The target was peptide methionine sulfoxide reductase MsrB, an enzyme that repairs oxidized methionine in proteins. Its binding site consisted of several strands and their surrounding loops.

Target sequence: MMGKVSKNNSGSIPDEEWKNKLTPEQYRVLRERGTEAPFTGKYYSSKEIGVYRCAACGQELFSSETKFDSGTGWPSFTDPMNLKNIELKEDDSLGMRRTEVLCKKCGSHLGHVFDDGPRDKGGKRYCINSCSLDFKGDKK

Starting nanobody (VHH) sequence: QLQLVESGGGLVQAGGSMRLSCAASGTIYYYNVGWHRQAPGKQRELVAKIFGTSTEYDDSVKGRFTISRDNTKNTVYLQMNSLKVEDTAVYYCAASASMDLDKFYWGQGTQVTVSS

Predicted starting complex, target first:
């Protein structure tokens, strides 16, 4: 029934493999916890219907259904598709306490979550770097 | 990009009141928004800040200045009461998003002159 599935431990993939797979900007954001410049990402203004996956490992992370325009220059979501696909981690590296959002599968940095989101949608704002995402549309 | 335009400055007598407005080109609710001032020969200093429902004031203006926000107009206000000559400065509106704390958007400034 099942063949042996060879599964890389994404947290143990060598840096050189990530650098070969990712663009320099993707590597800086996903692996080095950088933040893309606001209003520059290809998904900031996108309204296409579909799923946003981790650009590093392909893990499904966010649905277009929860995407909203925050006006801040980064894609924003009220919820992940599944909380088990992300990891939340306290971050105070820039003199402010923030909650970092990571891809649970590969450990890549995605962005931050804030408690100032739409109250009728649960009050969370997942503010995610566009280049950390790879969009898969429903209309193909 | 977010653009900010200040208005409401001018000449006012000591003890008087004035309200500054900072109009934004888009939604500003998710930004940290502050009023800064720069008197001649001095460094620019934060006067008041608003983020969400939280406000913060420099000690020199507590009880006299009030920052507020109207999200329907994408405008932040600074109500300045009991003005003193030492409040004379160019007042600037500044905004930053919590996602990138090093990026600030600045207005052009508005002059406030308090005469004795």
């Amino acid at each position: 029934m099942m063949g042996k599935v060879s599964k890389n431990n994404s947290g143990s993939i060598p840096d050189e493999e990530w650098k070969n797979k990712l663009t320099p900007e993707q590597y800086r954001v996903l692996r080095e916890r950088g933040t893309e410049a606001p209003f520059t990402g290809k998904y900031y203004s996108s309204k296409e219907i579909g799923v946003y996956r981790c650009a590093a490992c392909g893990q499904e992370l966010f649905s277009s259904e929860t995407k909203f325009d925050s006006g801040t220059g980064w894609p924003s979501f009220t919820d992940p598709m599944n909380l088990k696909n992300i990891e939340l981690k306290e971050d105070d590296s820039l003199g402010m306490r923030r909650t970092e959002v990571l891809c649970k599968k590969c450990g890549s940095h995605l962005g931050h979550v804030f408690d100032d989101g739409p109250r009728d949608k649960g009050g969370k704002r997942y503010c995610i770097n566009s280049c950390s995402l790879d969009f898969k549309g429903d209309k193909k | 990009q977010l653009q900010l335009v200040e208005s409401g400055g001018g000449l006012v007598q000591a003890g008087g009141s004035m309200r500054l407005s900072c109009a934004a080109s888009g939604t500003i609710y998710y930004y940290n928004v502050g009023w800064h001032r720069q008197a001649p020969g001095k460094q620019r200093e934060l006067v008041a800040k608003i983020f969400g429902t939280s406000t913060e004031y420099d000690d020199s203006v507590k009880g006299r200045f009030t920052i507020s926000r109207d999200n329907t107009k994408n405008t932040v206000y600074l109500q300045m009461n009991s003005l003193k000559v030492e409040d004379t400065a160019v007042y600037y509106c500044a905004a930053s998003a919590s996602m990138d704390l090093d990026k600030f958007y600045w207005g052009q400034g508005t002059q406030v002159t308090v005469s004795s």

All structures and binding effects described here were inferred by computation, and none was observed. Numbering ran sequentially along each chain rather than by an antibody scheme.

The binder's CDR3 lay against a largely hydrophobic target surface that included Trp74, Leu94, Met96, Phe114 and Cys127, while CDR1 met the target loops carrying Gly71 and Asp116. Throughout, mutated residues belonged to the binder and their contact partners to the target.

The first mutant combined Met99Tyr and Leu101Trp in CDR3. Met99 had packed against Thr35, Trp74, Gly111, Cys127 and Ile128, with its backbone hydrogen-bonded to Arg98, and Leu101 against Leu94 and Met96. Versus the starting design, this was predicted to be a far weaker binder. No reliable pose emerged, perhaps because rigid rings could not fit where aliphatic chains had.

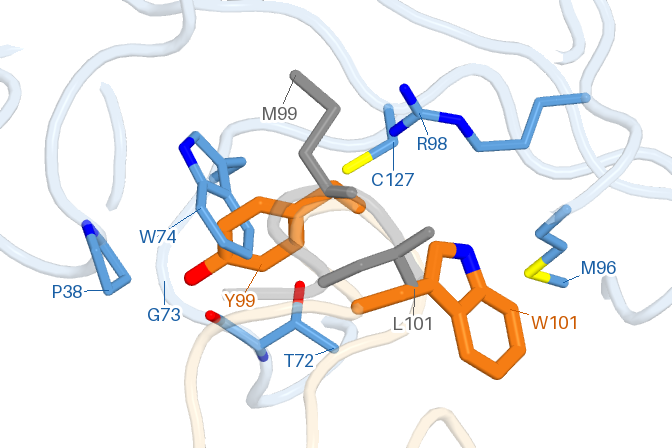
Met99Tyr and Leu101Trp are overlaid on the earlier pose near target Trp74 and Met96, with old side chains gray, new ones orange and target residues blue. In every panel, a dashed line is a polar contact in that particular model; the text follows the consensus of the predictions, so the two can differ.

Tyr31His was paired with Met99Ile. In CDR1, Tyr31 had touched Gly71 and Thr72 and hydrogen-bonded to the Gly71 backbone. Introduced into the binder, these mutations severely compromised computed affinity. The complex could not be modelled with confidence. Histidine may have been too short for the hydrogen bond, or branched isoleucine unsuited to methionine's space.

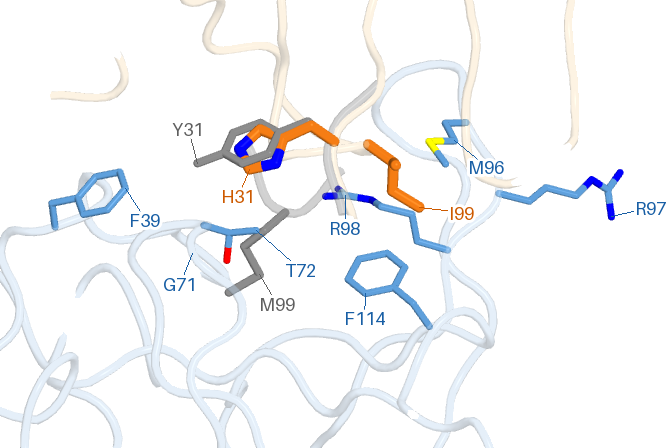
Tyr31His and Met99Ile are overlaid on the earlier pose near target Gly71, Thr72 and Arg98.

Thr27Tyr and Tyr30Gln both fell in CDR1, where Thr27 had grazed Ser70 and Gly71, and Tyr30 had rested against Phe68, Ser70, Asp116 and Arg125. The pair seemed to hurt predicted binding badly. No dependable pose was found, possibly because glutamine lacked the ring's broad packing face.

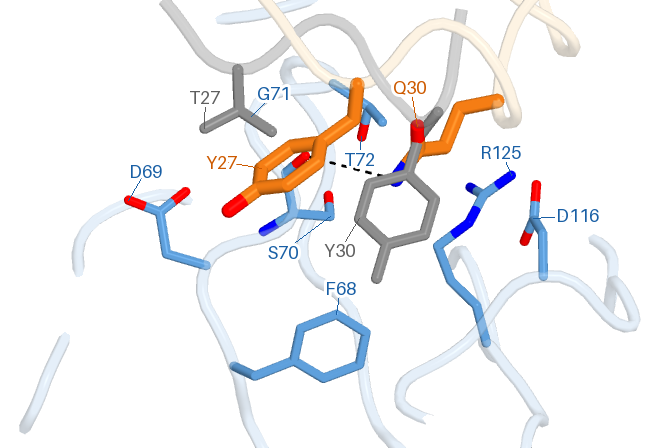
Thr27Tyr and Tyr30Gln are shown with target Phe68, Ser70 and Arg125.

Ser98Leu and Lys103Leu altered CDR3. Ser98 had contacted Met96 and Phe114, while Lys103 had only brushed Pro38. The predicted binding outlook was positive, and this mutant became the working design. Leu98 kept serine's partners and its backbone hydrogen bond to Arg98, and Leu103 settled against Pro38, although binder Asp100 left Trp74. Either leucine may have helped by covering nonpolar surface.

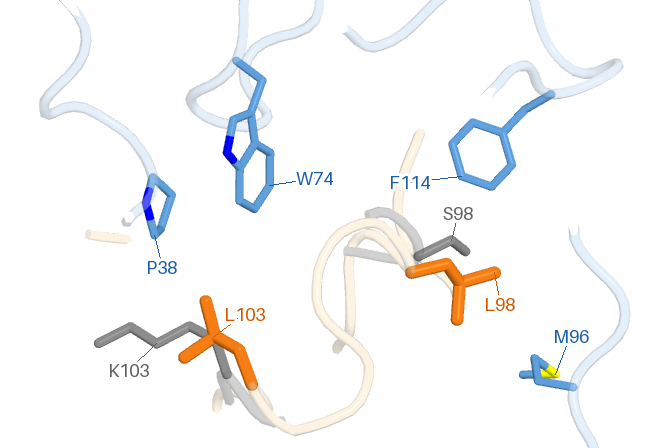
Ser98Leu and Lys103Leu are shown with target Pro38, Met96 and Phe114.

Tyr29Asn and Tyr30Val replaced adjacent CDR1 rings, both of which had touched Asp116. Given these mutations, the working design was expected to bind far worse. Asn29 scarcely reached Asp116, and Val30 lost Phe68 and Ser70 while gaining Thr72, which binder Tyr31 and Ala97 no longer contacted. Valine was probably too small to span tyrosine's site.

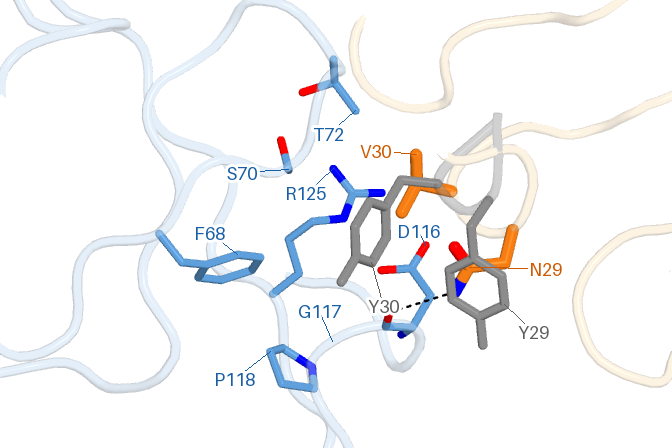
Tyr29Asn and Tyr30Val are shown with target Phe68, Asp116 and Arg125.

Leu98Tyr and Leu101Phe replaced leucines that shared Met96, the former also touching Phe114 and the latter Leu94 and Arg98. Versus the working design, the mutant was predicted to be much weaker. Phe101 kept its partners, but Tyr98 lost Phe114 and binder Met99 lost Ile128, suggesting that the added bulk disturbed how CDR3 sat.

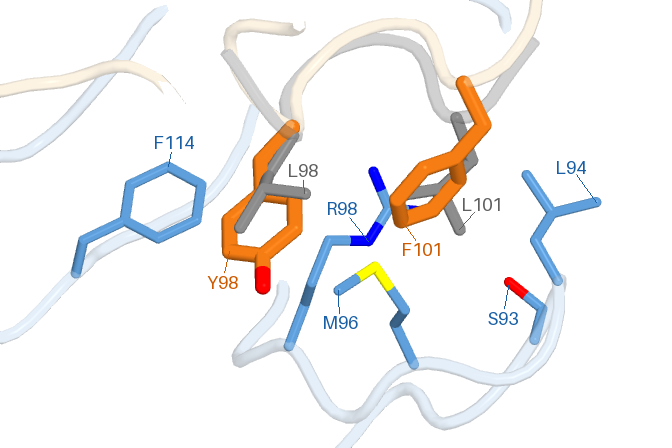
Leu98Tyr and Leu101Phe are shown with target Leu94, Met96 and Phe114.

Tyr30Arg and Leu103Phe changed the residues facing Arg125 and Pro38, respectively. Together they sharply reduced modelled affinity. The binder adopted a different pose in which neither new residue made steady contact. Repulsion between the introduced arginine and target Arg125 may have contributed.

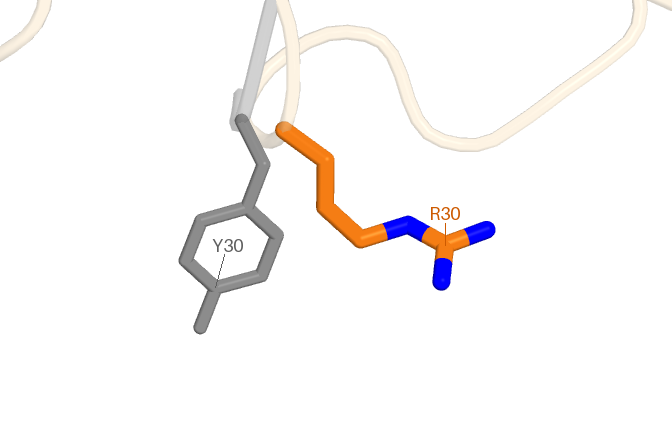
Tyr30Arg is shown with the old binder overlaid on the new pose and no target residue near enough to draw.

Tyr29Leu, Tyr30Ile, Asp102Glu and Leu103Phe were introduced together. Both tyrosines had met Asp116, Asp102 had skimmed Leu94, and Leu103 had covered Pro38. The set appeared very harmful to predicted binding. Without a trustworthy pose, contacts could not explain the loss.

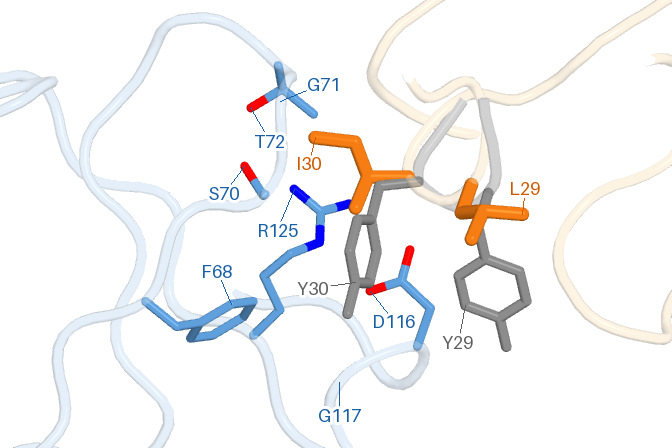
Tyr29Leu and Tyr30Ile are overlaid on the earlier pose near target Phe68, Asp116 and Arg125.

Tyr30Arg was then paired with Asp102Ser, altering the ring beside Phe68 and a marginal contact with Leu94. The computed outlook was strongly negative, and the binder could not be placed reliably. Since Asp102 had touched so little, the tyrosine's replacement seemed the likelier cause.

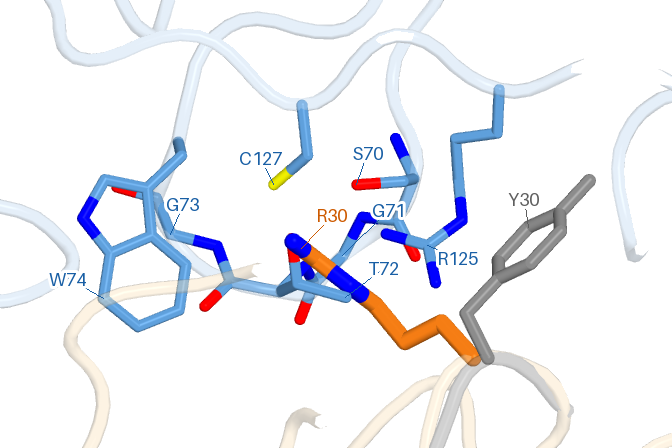
Tyr30Arg is overlaid on the earlier pose near target Ser70, Trp74 and Arg125.

Tyr29Asn and Leu101Ala shortened side chains that had lain against Asp116 and against Leu94, Met96 and Arg98, respectively. With them, the binder was expected to bind about as well as before, and the working design was retained. Asn29 made no steady contact and Ala101 only grazed Leu94 and Met96, while binder Asp100 regained Trp74. Neither original side chain therefore appeared essential.

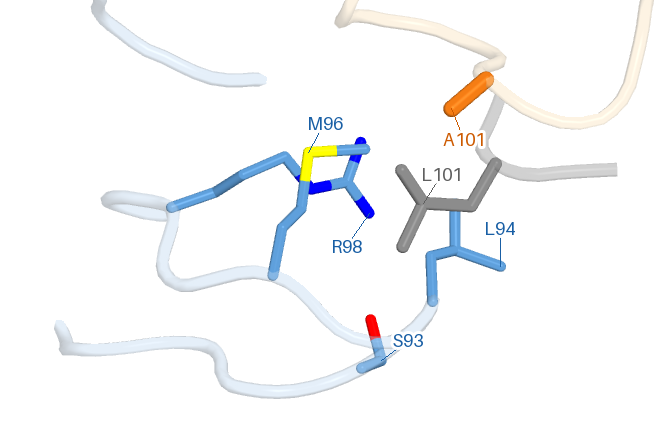
Leu101Ala is shown with target Leu94, Met96 and Arg98.

Tyr30Ser and Met99Ser removed the ring beside Phe68 and the chain reaching Trp74 and Cys127. This mutant was predicted to be far weaker than the working design. It yielded no credible pose, plausibly because small polar serines left both surfaces uncovered.

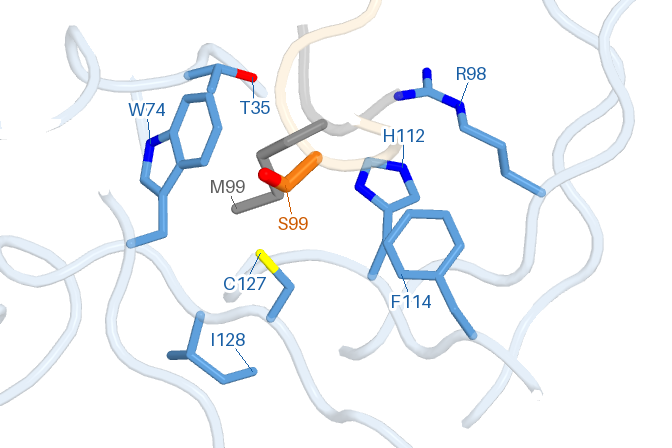
Met99Ser is overlaid on the earlier pose near target Trp74, Cys127 and Ile128.

Tyr29Gly, Leu98Asp, Leu101Ala and Leu103Lys changed residues that had touched Asp116, Phe114, Leu94 and Pro38, respectively. Computed affinity was greatly compromised, and the pose was uncertain. Because Ala101 and Lys103 had each been compatible with a defined pose, suspicion fell on the charge of Asp98 against hydrophobic surface, or on the flexibility of Gly29.

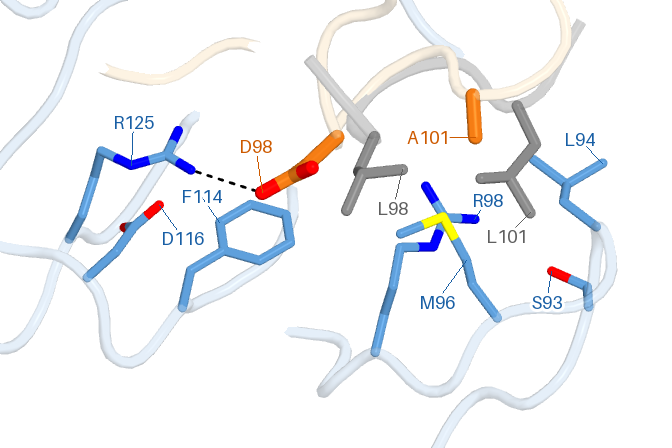
Leu98Asp and Leu101Ala are shown with target Leu94, Met96 and Phe114.

Tyr30Asp and Leu103Phe replaced the ring beside Asp116 and the leucine on Pro38. They seemed to damage predicted binding severely. No convincing pose resulted. Aspartate may have both forfeited aromatic packing and been repelled by target Asp116.

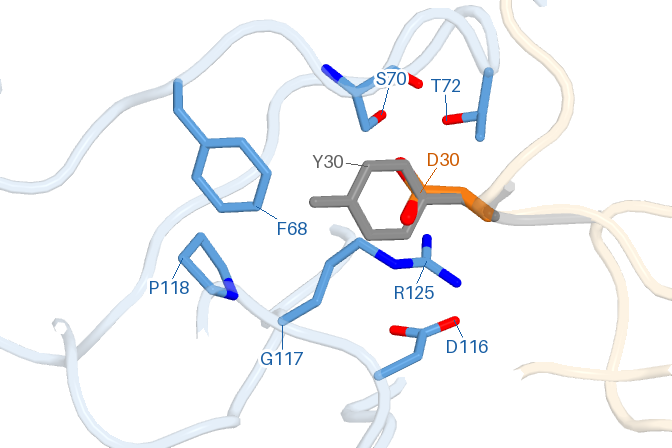
Tyr30Asp is overlaid on the earlier pose near target Phe68, Asp116 and Arg125.

Ala97Pro and Leu101Pro lay in CDR3, where Ala97 had touched Thr72, and Leu101 had touched Leu94, Met96 and Arg98. The predicted outlook was favorable, and both mutations entered the working design. Pro97 packed against Trp74, as binder Asp100 did once more, and Pro101 kept leucine's partners, while binder Tyr29 loosened from Asp116. Proline restricts backbone motion, so one or both may have held the loop in a suitable shape.

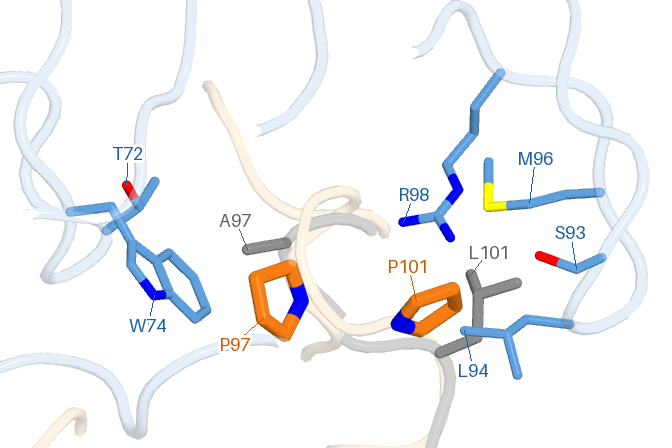
Ala97Pro and Leu101Pro are shown with target Trp74, Leu94 and Met96.

Tyr29Asp and Pro101Arg changed a residue now barely reaching Asp116 and the proline against Leu94, Met96 and Arg98. Given this pair, the binder was expected to bind worse. Arg101 kept that packing and added hydrogen bonds to Ser93, but brought its positive charge near target Arg98. Repulsion, lost rigidity or an acid beside target Asp116 may have outweighed the new bonds.

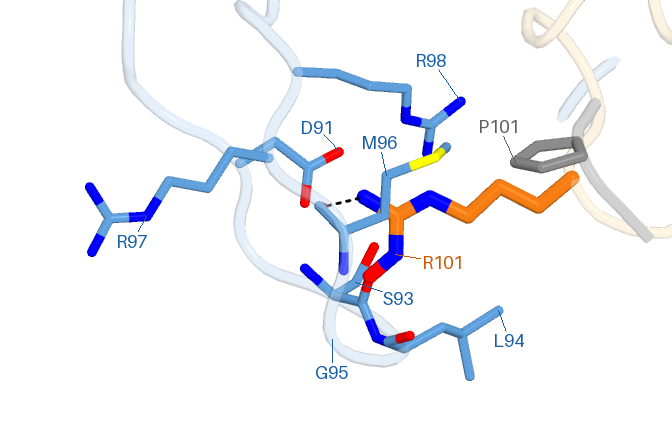
Pro101Arg is shown with target Ser93, Leu94 and Arg98.

Phe51Tyr in CDR2 was combined with Ser96Gln, Asp102Thr and Phe104Trp in CDR3. Phe51 had packed against Asp116 and Asp102 had brushed Leu94, while the other two made no steady contact. The mutant was predicted to be the stronger binder and replaced the working design. Tyr51 added a hydrogen bond to Asp116, Thr102 packed against Leu94, and binder Leu103 gained Trp74. Gln96 only grazed target Met96, and Trp104 found no steady partner. Offering a hydroxyl to the carboxylate plausibly helped, although no mutation was tested alone.

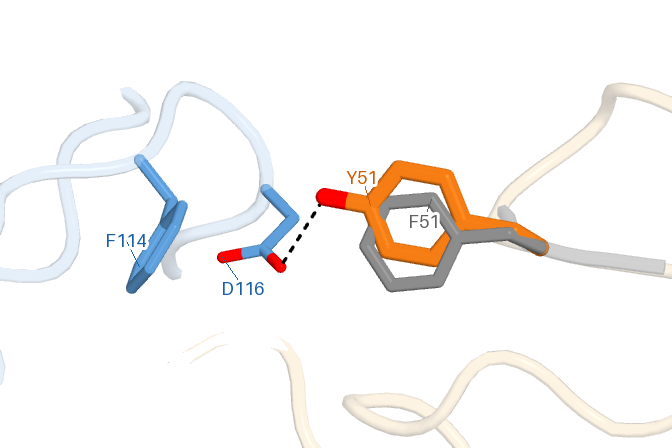
Phe51Tyr is shown with target Phe114 and Asp116.

This design was the best overall and was predicted to bind far better than the start, with a confidently modelled interface. It carried Phe51Tyr, Ser96Gln, Ala97Pro, Ser98Leu, Leu101Pro, Asp102Thr, Lys103Leu and Phe104Trp.

Final sequence: QLQLVESGGGLVQAGGSMRLSCAASGTIYYYNVGWHRQAPGKQRELVAKIYGTSTEYDDSVKGRFTISRDNTKNTVYLQMNSLKVEDTAVYYCAAQPLMDPTLWYWGQGTQVTVSS

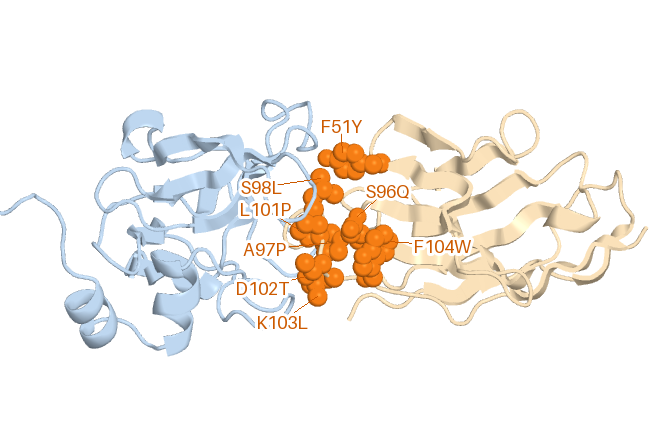
The whole final complex is shown with the target pale blue, the binder pale orange and side chains differing from the start as orange spheres.

The predictions favored a binder anchored by Tyr30, its ring against target Phe68 and Arg125, and by Met99, its unbranched chain against target Trp74, Cys127 and Ile128. Every mutant that replaced either fared far worse, although each also carried other changes. The better designs also retained the hydrogen bond from binder Tyr31 to target Gly71, and those from the CDR3 backbone to target Arg98.

Around this core, the predictions favored leucines at binder positions 98 and 103, prolines at 97 and 101, and a set of mutations that included a hydrogen-bond donor at 51 and threonine at 102. Large side chains appeared dispensable at 29 and 101. The predictions disfavored combinations that placed aromatic rings at binder positions 98, 99, 101 or 103, an acid at 98, or like charges near target Arg98, Asp116 or Arg125.